A helical minibinder against gamma delta resolvase

The starting design is a 68-residue minibinder that lays two helices against a largely helical surface of gamma delta resolvase, a site-specific recombinase.

Target sequence: MNKTFAYLRVSTKDQNLDRQRESVLKYCEDNNIEIQERDIITDKQSGKDFNREGYQTLKNGLLRSGDTLIIKELDRLGRDMTMIKEEWQFLERKGISIVVIDTPILNTVGKSDLEKTLISNIVFELLSYMAEKERLKIKQRQAEGIAAAKSKGKKFGRPRISYPDNWEEVYTKLKDGKITAVKAMELTSMKKTSFYKLIKQYENK

Starting design: SKEEVLEEFLEKFKKSLEKFFEELDKEIKESGGKDDIKIFLRLLNVFLVEVLKDFREYQRKIEEIEKQ

Predicted starting complex, target first:
Amino acid sequence: MNKTFAYLRVSTKDQNLDRQRESVLKYCEDNNIEIQERDIITDKQSGKDFNREGYQTLKNGLLRSGDTLIIKELDRLGRDMTMIKEEWQFLERKGISIVVIDTPILNTVGKSDLEKTLISNIVFELLSYMAEKERLKIKQRQAEGIAAAKSKGKKFGRPRISYPDNWEEVYTKLKDGKITAVKAMELTSMKKTSFYKLIKQYENK
Amino acid sequence: SKEEVLEEFLEKFKKSLEKFFEELDKEIKESGGKDDIKIFLRLLNVFLVEVLKDFREYQRKIEEIEKQ
Repeated sequence: MNKTFAYLRVSTKDQNLDRQRESVLKYCEDNNIEIQERDIITDKQSGKDFNREGYQTLKNGLLRSGDTLIIKELDRLGRDMTMIKEEWQFLERKGISIVVIDTPILNTVGKSDLEKTLISNIVFELLSYMAEKERLKIKQRQAEGIAAAKSKGKKFGRPRISYPDNWEEVYTKLKDGKITAVKAMELTSMKKTSFYKLIKQYENK
Repeated sequence: SKEEVLEEFLEKFKKSLEKFFEELDKEIKESGGKDDIKIFLRLLNVFLVEVLKDFREYQRKIEEIEKQ
């Protein structure tokens, strides 16, 4: 027999747990779904930590293929696009039907298997796109922060390796093919290992 | 033909996808980079409703051709 569970998550800033609960209960009433208090799983995010203890119990201990999980919004599955994508993909691969109250197109009711596959593939690709866009944006902000700190004479609290003062000049000449890697190491007074670590760090930002 | 029906669907899908990204970029810019996830989820719902409608019409037209 397939079961229905609900997952609620709030932060101290949000404090909308009662509204999420009411939305779930209304959805269940409107659809003649029986749900018990023990089947409604709740997490509270406290301070700096993303608490997922209830979600992990649900994911690893309670949900079975063919079960249904009700959430208010897809963002209950994670704090960033990468987490949302990974959890959504896991649930789908496990054969869990996901009901998203605020995104009803994702509900499986009234859809053929082909339609469900179409929607699933599109959602996965768009989540993947957004996760990558988010990653690139973080990388750009790190580079801008380093540049701003440098212009103010500050050094970022990076590990043992910081950019030498002539780094951008030397790096540009190296990439333009105007100097060798050996010459670049001499100009920056760096050992081979440190130099290539810094190259990787600089190019991956 | 089946080819013409497929091409019609693919054109509608392309237009819906272009509209989705245009609105996404616009709303993210207007929000100052805040609420990206909520904006994405709302626009995703609108986009997927359009795609499913067009996909169902595509399937209906294919079925009509196959009955002939």

The binder's second helix makes most of the contacts, with nonpolar side chains from Ile37 to Phe55 resting on target residues such as Met81, Ile105, Ile122 and Leu126. Its first helix adds Phe20, Phe21 and Leu24, and salt bridges flank this hydrophobic strip. All structures and outcomes here are predicted by computation, and none has been measured. Each variant carries one substitution and is compared with the template, the best design so far.

Changing binder Phe40 to Tyr is predicted to be very harmful. The phenylalanine, on the second helix, nestles among the target's Met81, Leu126, Leu127 and Met130, whereas the tyrosine variant cannot be placed with confidence. This nonpolar pocket probably has neither room nor a hydrogen-bonding partner for the added hydroxyl.

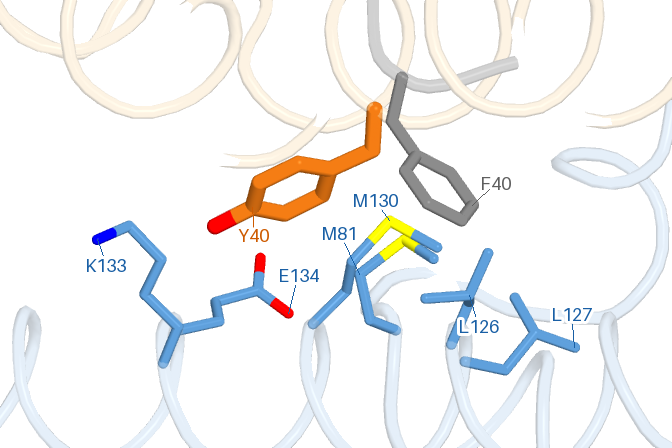
Phe40 to Tyr, with the old side chain in gray, the new one in orange and target residues, including Met81, Leu126, Leu127 and Met130, in blue. These views use one predicted model apiece and draw its polar contacts as dashes; a bond that most other predictions lack is treated as absent in the text.

On the first helix, Phe20 to Ile comes out behind in the prediction. The ring lies against target Leu126, which the shorter isoleucine only grazes. Binder Asp25 gains a hydrogen bond to target Tyr129, and binder Ile28 meets target Met130, but these apparently do not make up for the lost packing.

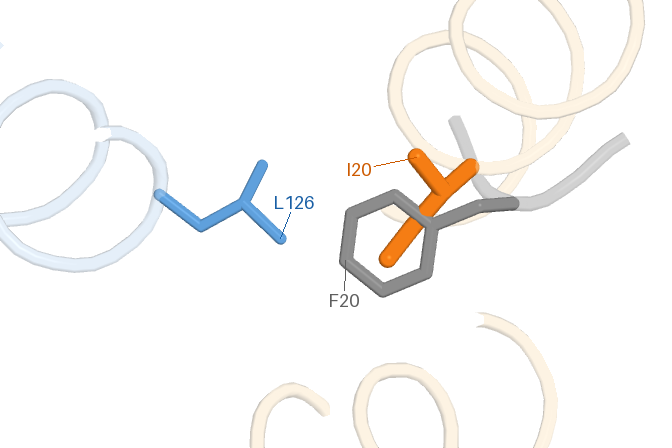
Phe20 to Ile beside target Leu126.

Substituting Phe55 to Asn gives a far poorer predicted binder. Near one end of the interface, the phenylalanine covers the target's Leu114, Glu115 and Leu118, while asparagine finds no lasting contact. A small amide seems ill suited to covering two leucines.

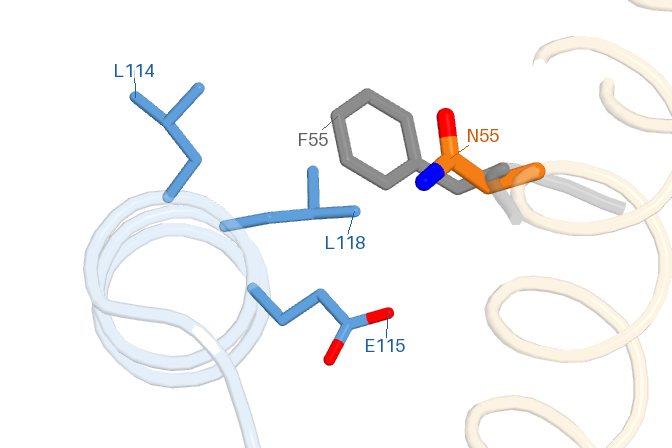
Phe55 to Asn with target Leu114, Glu115 and Leu118.

The Asp25 to Ser variant underperforms badly in silico. The aspartate links the first helix to target Lys133 through a salt bridge, and with serine no reliable binding arrangement emerges. The result suggests that a negative charge near this lysine matters.

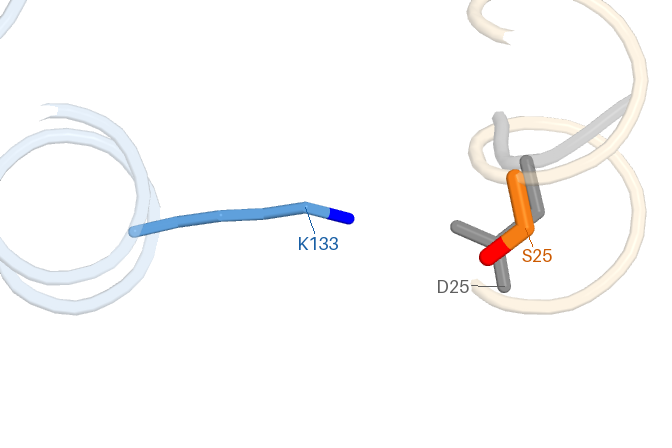
Asp25 to Ser beside target Lys133.

Midway along the contact face of the second helix, Asn45 to Leu comes out far behind in the prediction. Asparagine rests against Thr103 in a target loop, but leucine leaves the binder's placement uncertain. The loop may prefer a polar neighbor, although this contact alone does not explain so large a loss.

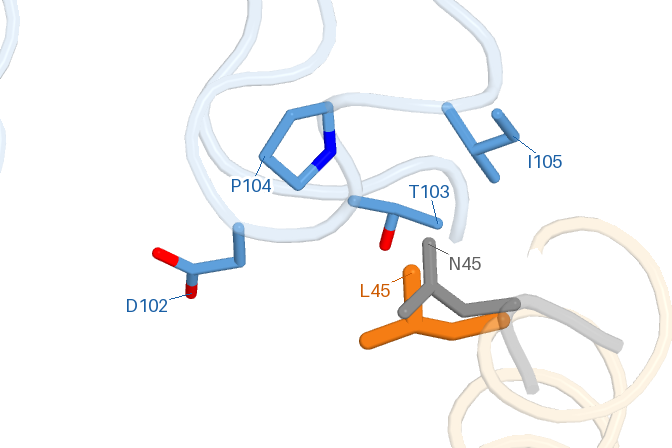
Asn45 to Leu with target Asp102, Thr103, Pro104 and Ile105.

The substitution of Ile28 to Glu is predicted to be helpful. From the first helix, isoleucine merely brushes the target's Met130 and Lys133, whereas glutamate forms salt bridges with both Lys133 and Lys137. A loosely engaged hydrocarbon has given way to a complementary charge, which likely explains the gain. This variant becomes the template.

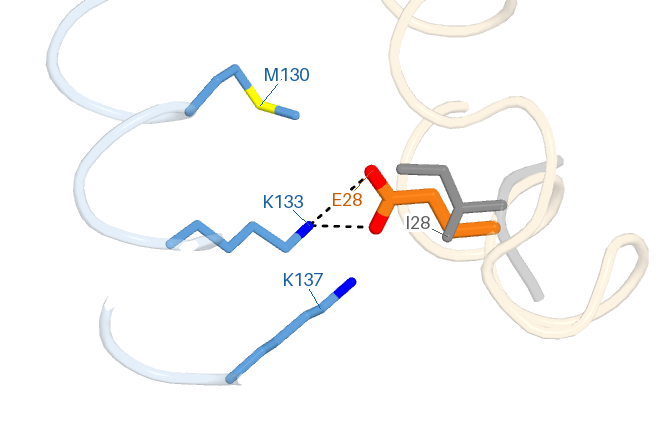
Ile28 to Glu with target Met130, Lys133 and Lys137.

Early in the second helix, Ile37 to Met is predicted to be harmless, finishing about level with the template. Methionine keeps the isoleucine's contacts with target Asp80, Met81 and Ile84 and also reaches Asp75. The extra touch brings no evident benefit, and Ile37 stays.

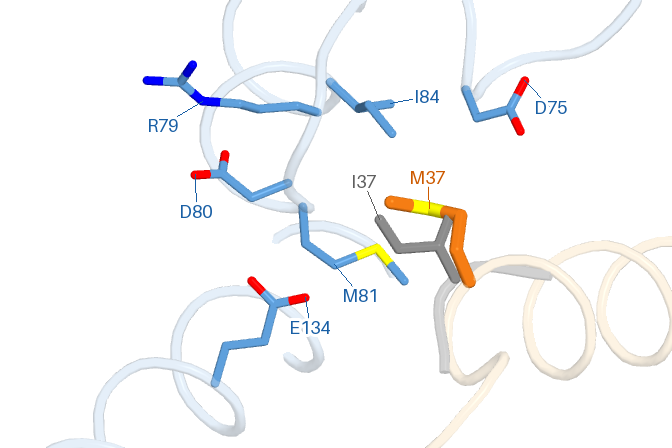
Ile37 to Met near target Asp75, Asp80, Met81 and Ile84.

With Leu41 changed to Phe, the design outperforms the template in silico. Leucine contacts only Leu74 of the target, while the ring extends to Glu73, Ile84 and Leu127 as well, presumably filling unused space. Elsewhere, binder Phe21 gains a contact with target Leu126, and binder Asn45 forms a hydrogen bond to the backbone of target Ile105. Phe41 joins Glu28 in the template.

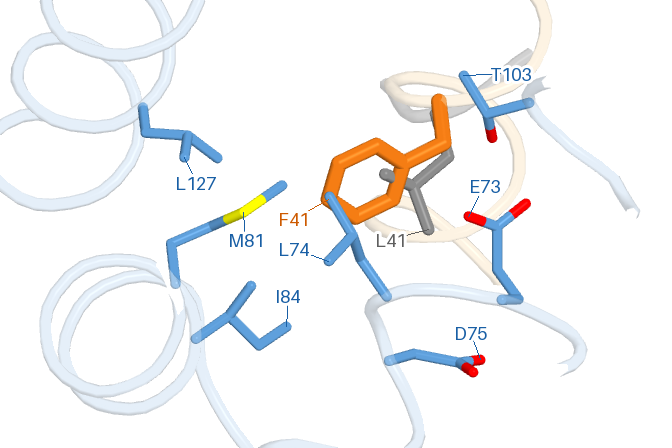
Leu41 to Phe among target Glu73, Leu74, Ile84 and Leu127.

Taking Asn45 to Gln yields a better predicted binder. Glutamine preserves the contacts with target Thr103 and Ile105, including the backbone hydrogen bond, and adds one with Pro104. Its extra methylene appears to improve packing while retaining the amide that leucine lacks. The template now carries Glu28, Phe41 and Gln45.

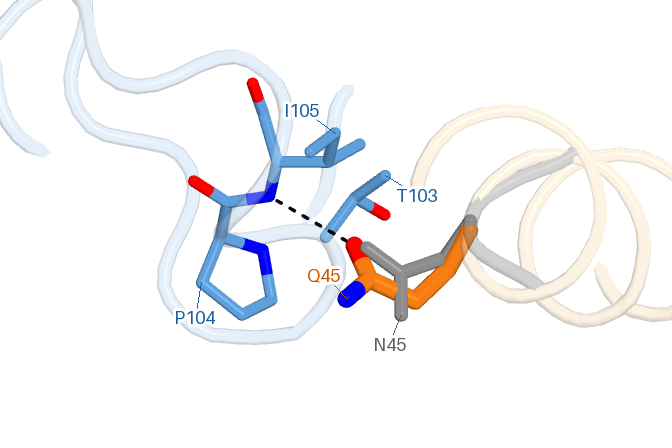
Asn45 to Gln with target Thr103, Pro104 and Ile105.

The Phe41 to His variant comes out behind in the prediction. Histidine still touches target Glu73 and Leu74 and makes a hydrogen bond to the Leu74 backbone, but it loses Ile84 and Leu127. Other contacts along the helix shift, with both gains and losses. The new polar bond seems a poor exchange for the hydrophobic reach of phenylalanine.

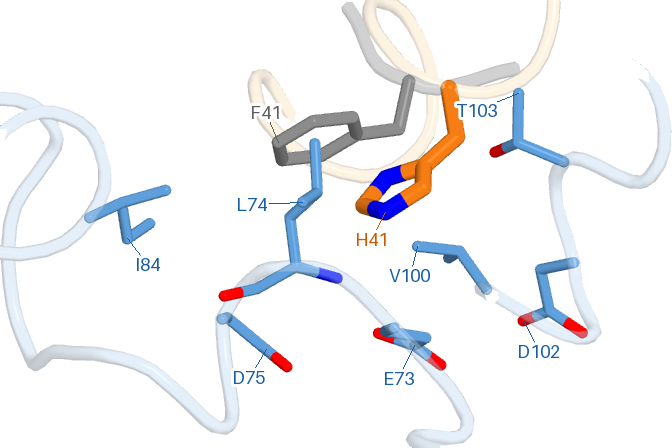
Phe41 to His near target Glu73, Leu74 and Ile84.

At the end of the second helix's contact face, Arg56 to His is predicted to be harmful. Arginine lies along target Glu115, forms a salt bridge with it and donates a hydrogen bond to the backbone of target Gly110. Histidine touches Glu115 and hydrogen-bonds to it, but the salt bridge and the Gly110 bond disappear, probably because it is shorter and mostly uncharged. Binder Leu52 also parts from target Ile105.

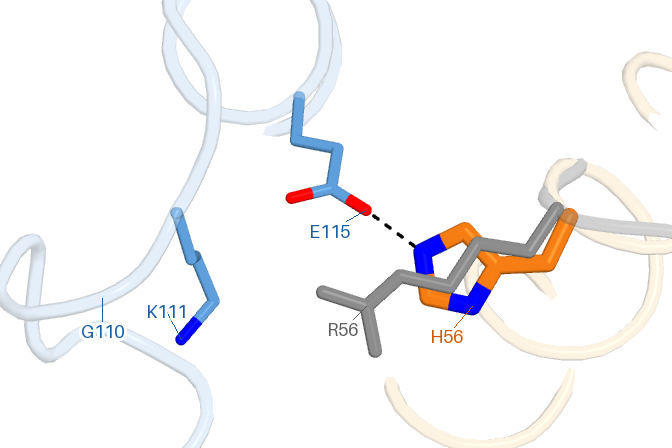
Arg56 to His with target Gly110, Lys111 and Glu115.

Changing Leu52 to Pro makes a much poorer predicted binder. Leucine sits among the target's Ile105, Lys111, Glu115 and Ile119, and with proline the complex can no longer be modelled convincingly. Proline offers less packing surface and lacks the backbone NH that a helix needs, so it may also distort the binder's second helix.

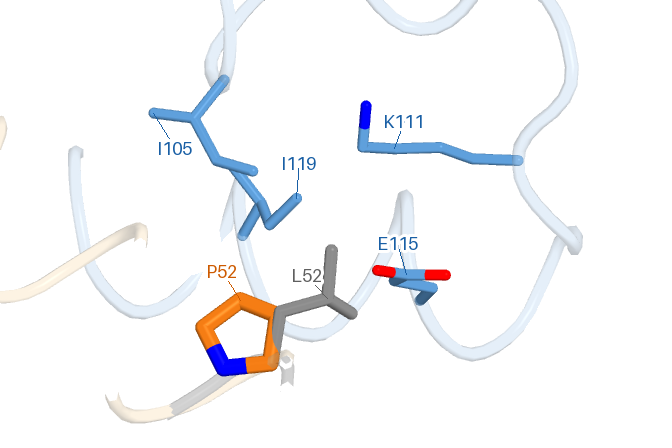
Leu52 to Pro among target Ile105, Lys111, Glu115 and Ile119.

The substitution of Arg56 to Tyr underperforms in silico by a wide margin. Like histidine, tyrosine contacts and hydrogen-bonds to target Glu115 while giving up the salt bridge and the bond to Gly110. In addition, binder Phe13 and Phe47 lose the contacts they make with target Ile122 in the template, and binder Leu52 loses Glu115. The bulkier ring may unsettle both helices, which would explain the larger penalty.

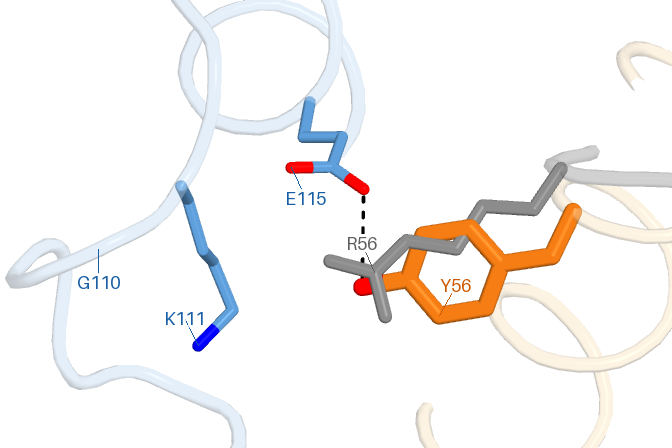
Arg56 to Tyr with target Gly110, Lys111 and Glu115.

Enlarging Phe40 to Trp is predicted to be strongly harmful. Tryptophan touches the same target residues, Met81, Leu126, Leu127 and Met130, but its neighbors shift. Binder Asp36 loses its salt bridge to target Lys137, binder Ile37 leaves target Met81, and binder Phe41 trades target Leu127 for Asp75. Together with the tyrosine result, this suggests a pocket that phenylalanine already fills.

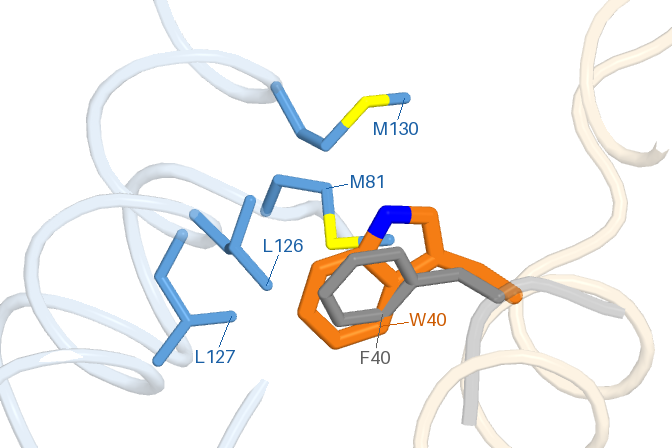
Phe40 to Trp among target Met81, Leu126, Leu127 and Met130.

The Gln45 to His variant is a poorer predicted binder than the template. Histidine stays against target Thr103, Pro104 and Ile105 but makes no hydrogen bond to the Ile105 backbone. Although polar, its rigid ring presumably cannot position a bonding group as the amide does.

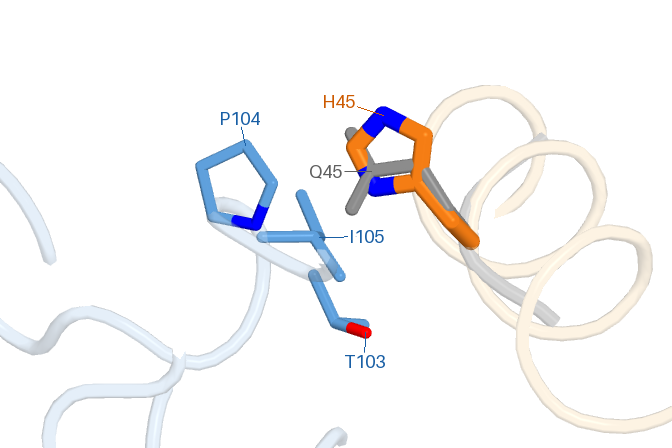
Gln45 to His with target Thr103, Pro104 and Ile105.

Substituting Gln45 to Phe puts the design far behind in the prediction. The ring contacts the same target residues as glutamine but has no polar group for the Ile105 backbone. Both nonpolar side chains tried here, leucine and phenylalanine, fare very poorly, perhaps because they cover a polar backbone group without offering it a partner.

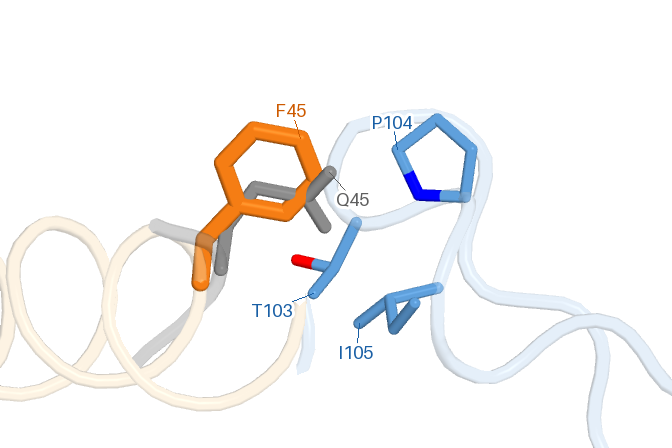
Gln45 to Phe with target Thr103, Pro104 and Ile105.

The best design overall combines Ile28 to Glu, Leu41 to Phe and Asn45 to Gln. It is a far better predicted binder than the starting design, and its interface is modelled with confidence.

Final design: SKEEVLEEFLEKFKKSLEKFFEELDKEEKESGGKDDIKIFFRLLQVFLVEVLKDFREYQRKIEEIEKQ

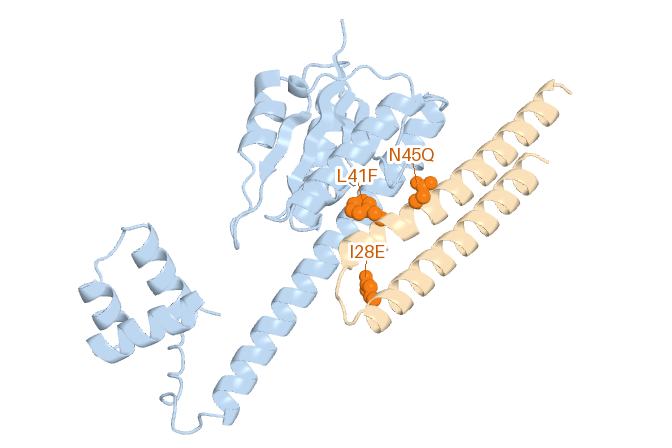
The final complex, with the target in pale blue, the binder in pale orange and the side chains of binder Glu28, Phe41 and Gln45 as orange spheres.

Against this target, the predictions favor a closely fitted hydrophobic strip, with phenylalanine at binder positions 20, 40, 41 and 55, leucine at 52, and either isoleucine or methionine at 37. They also favor specific polar partners along it: acidic side chains at 25 and 28 facing the target's Lys133 and Lys137 patch, an amide at 45, preferably glutamine, for the backbone of target Ile105, and arginine at 56 for target Glu115 and Gly110. They disfavor rings larger than phenylalanine at 40, smaller or more polar replacements for the other three phenylalanines, nonpolar or aromatic side chains at 45, loss of charge at 25 or 56, and proline within the second helix.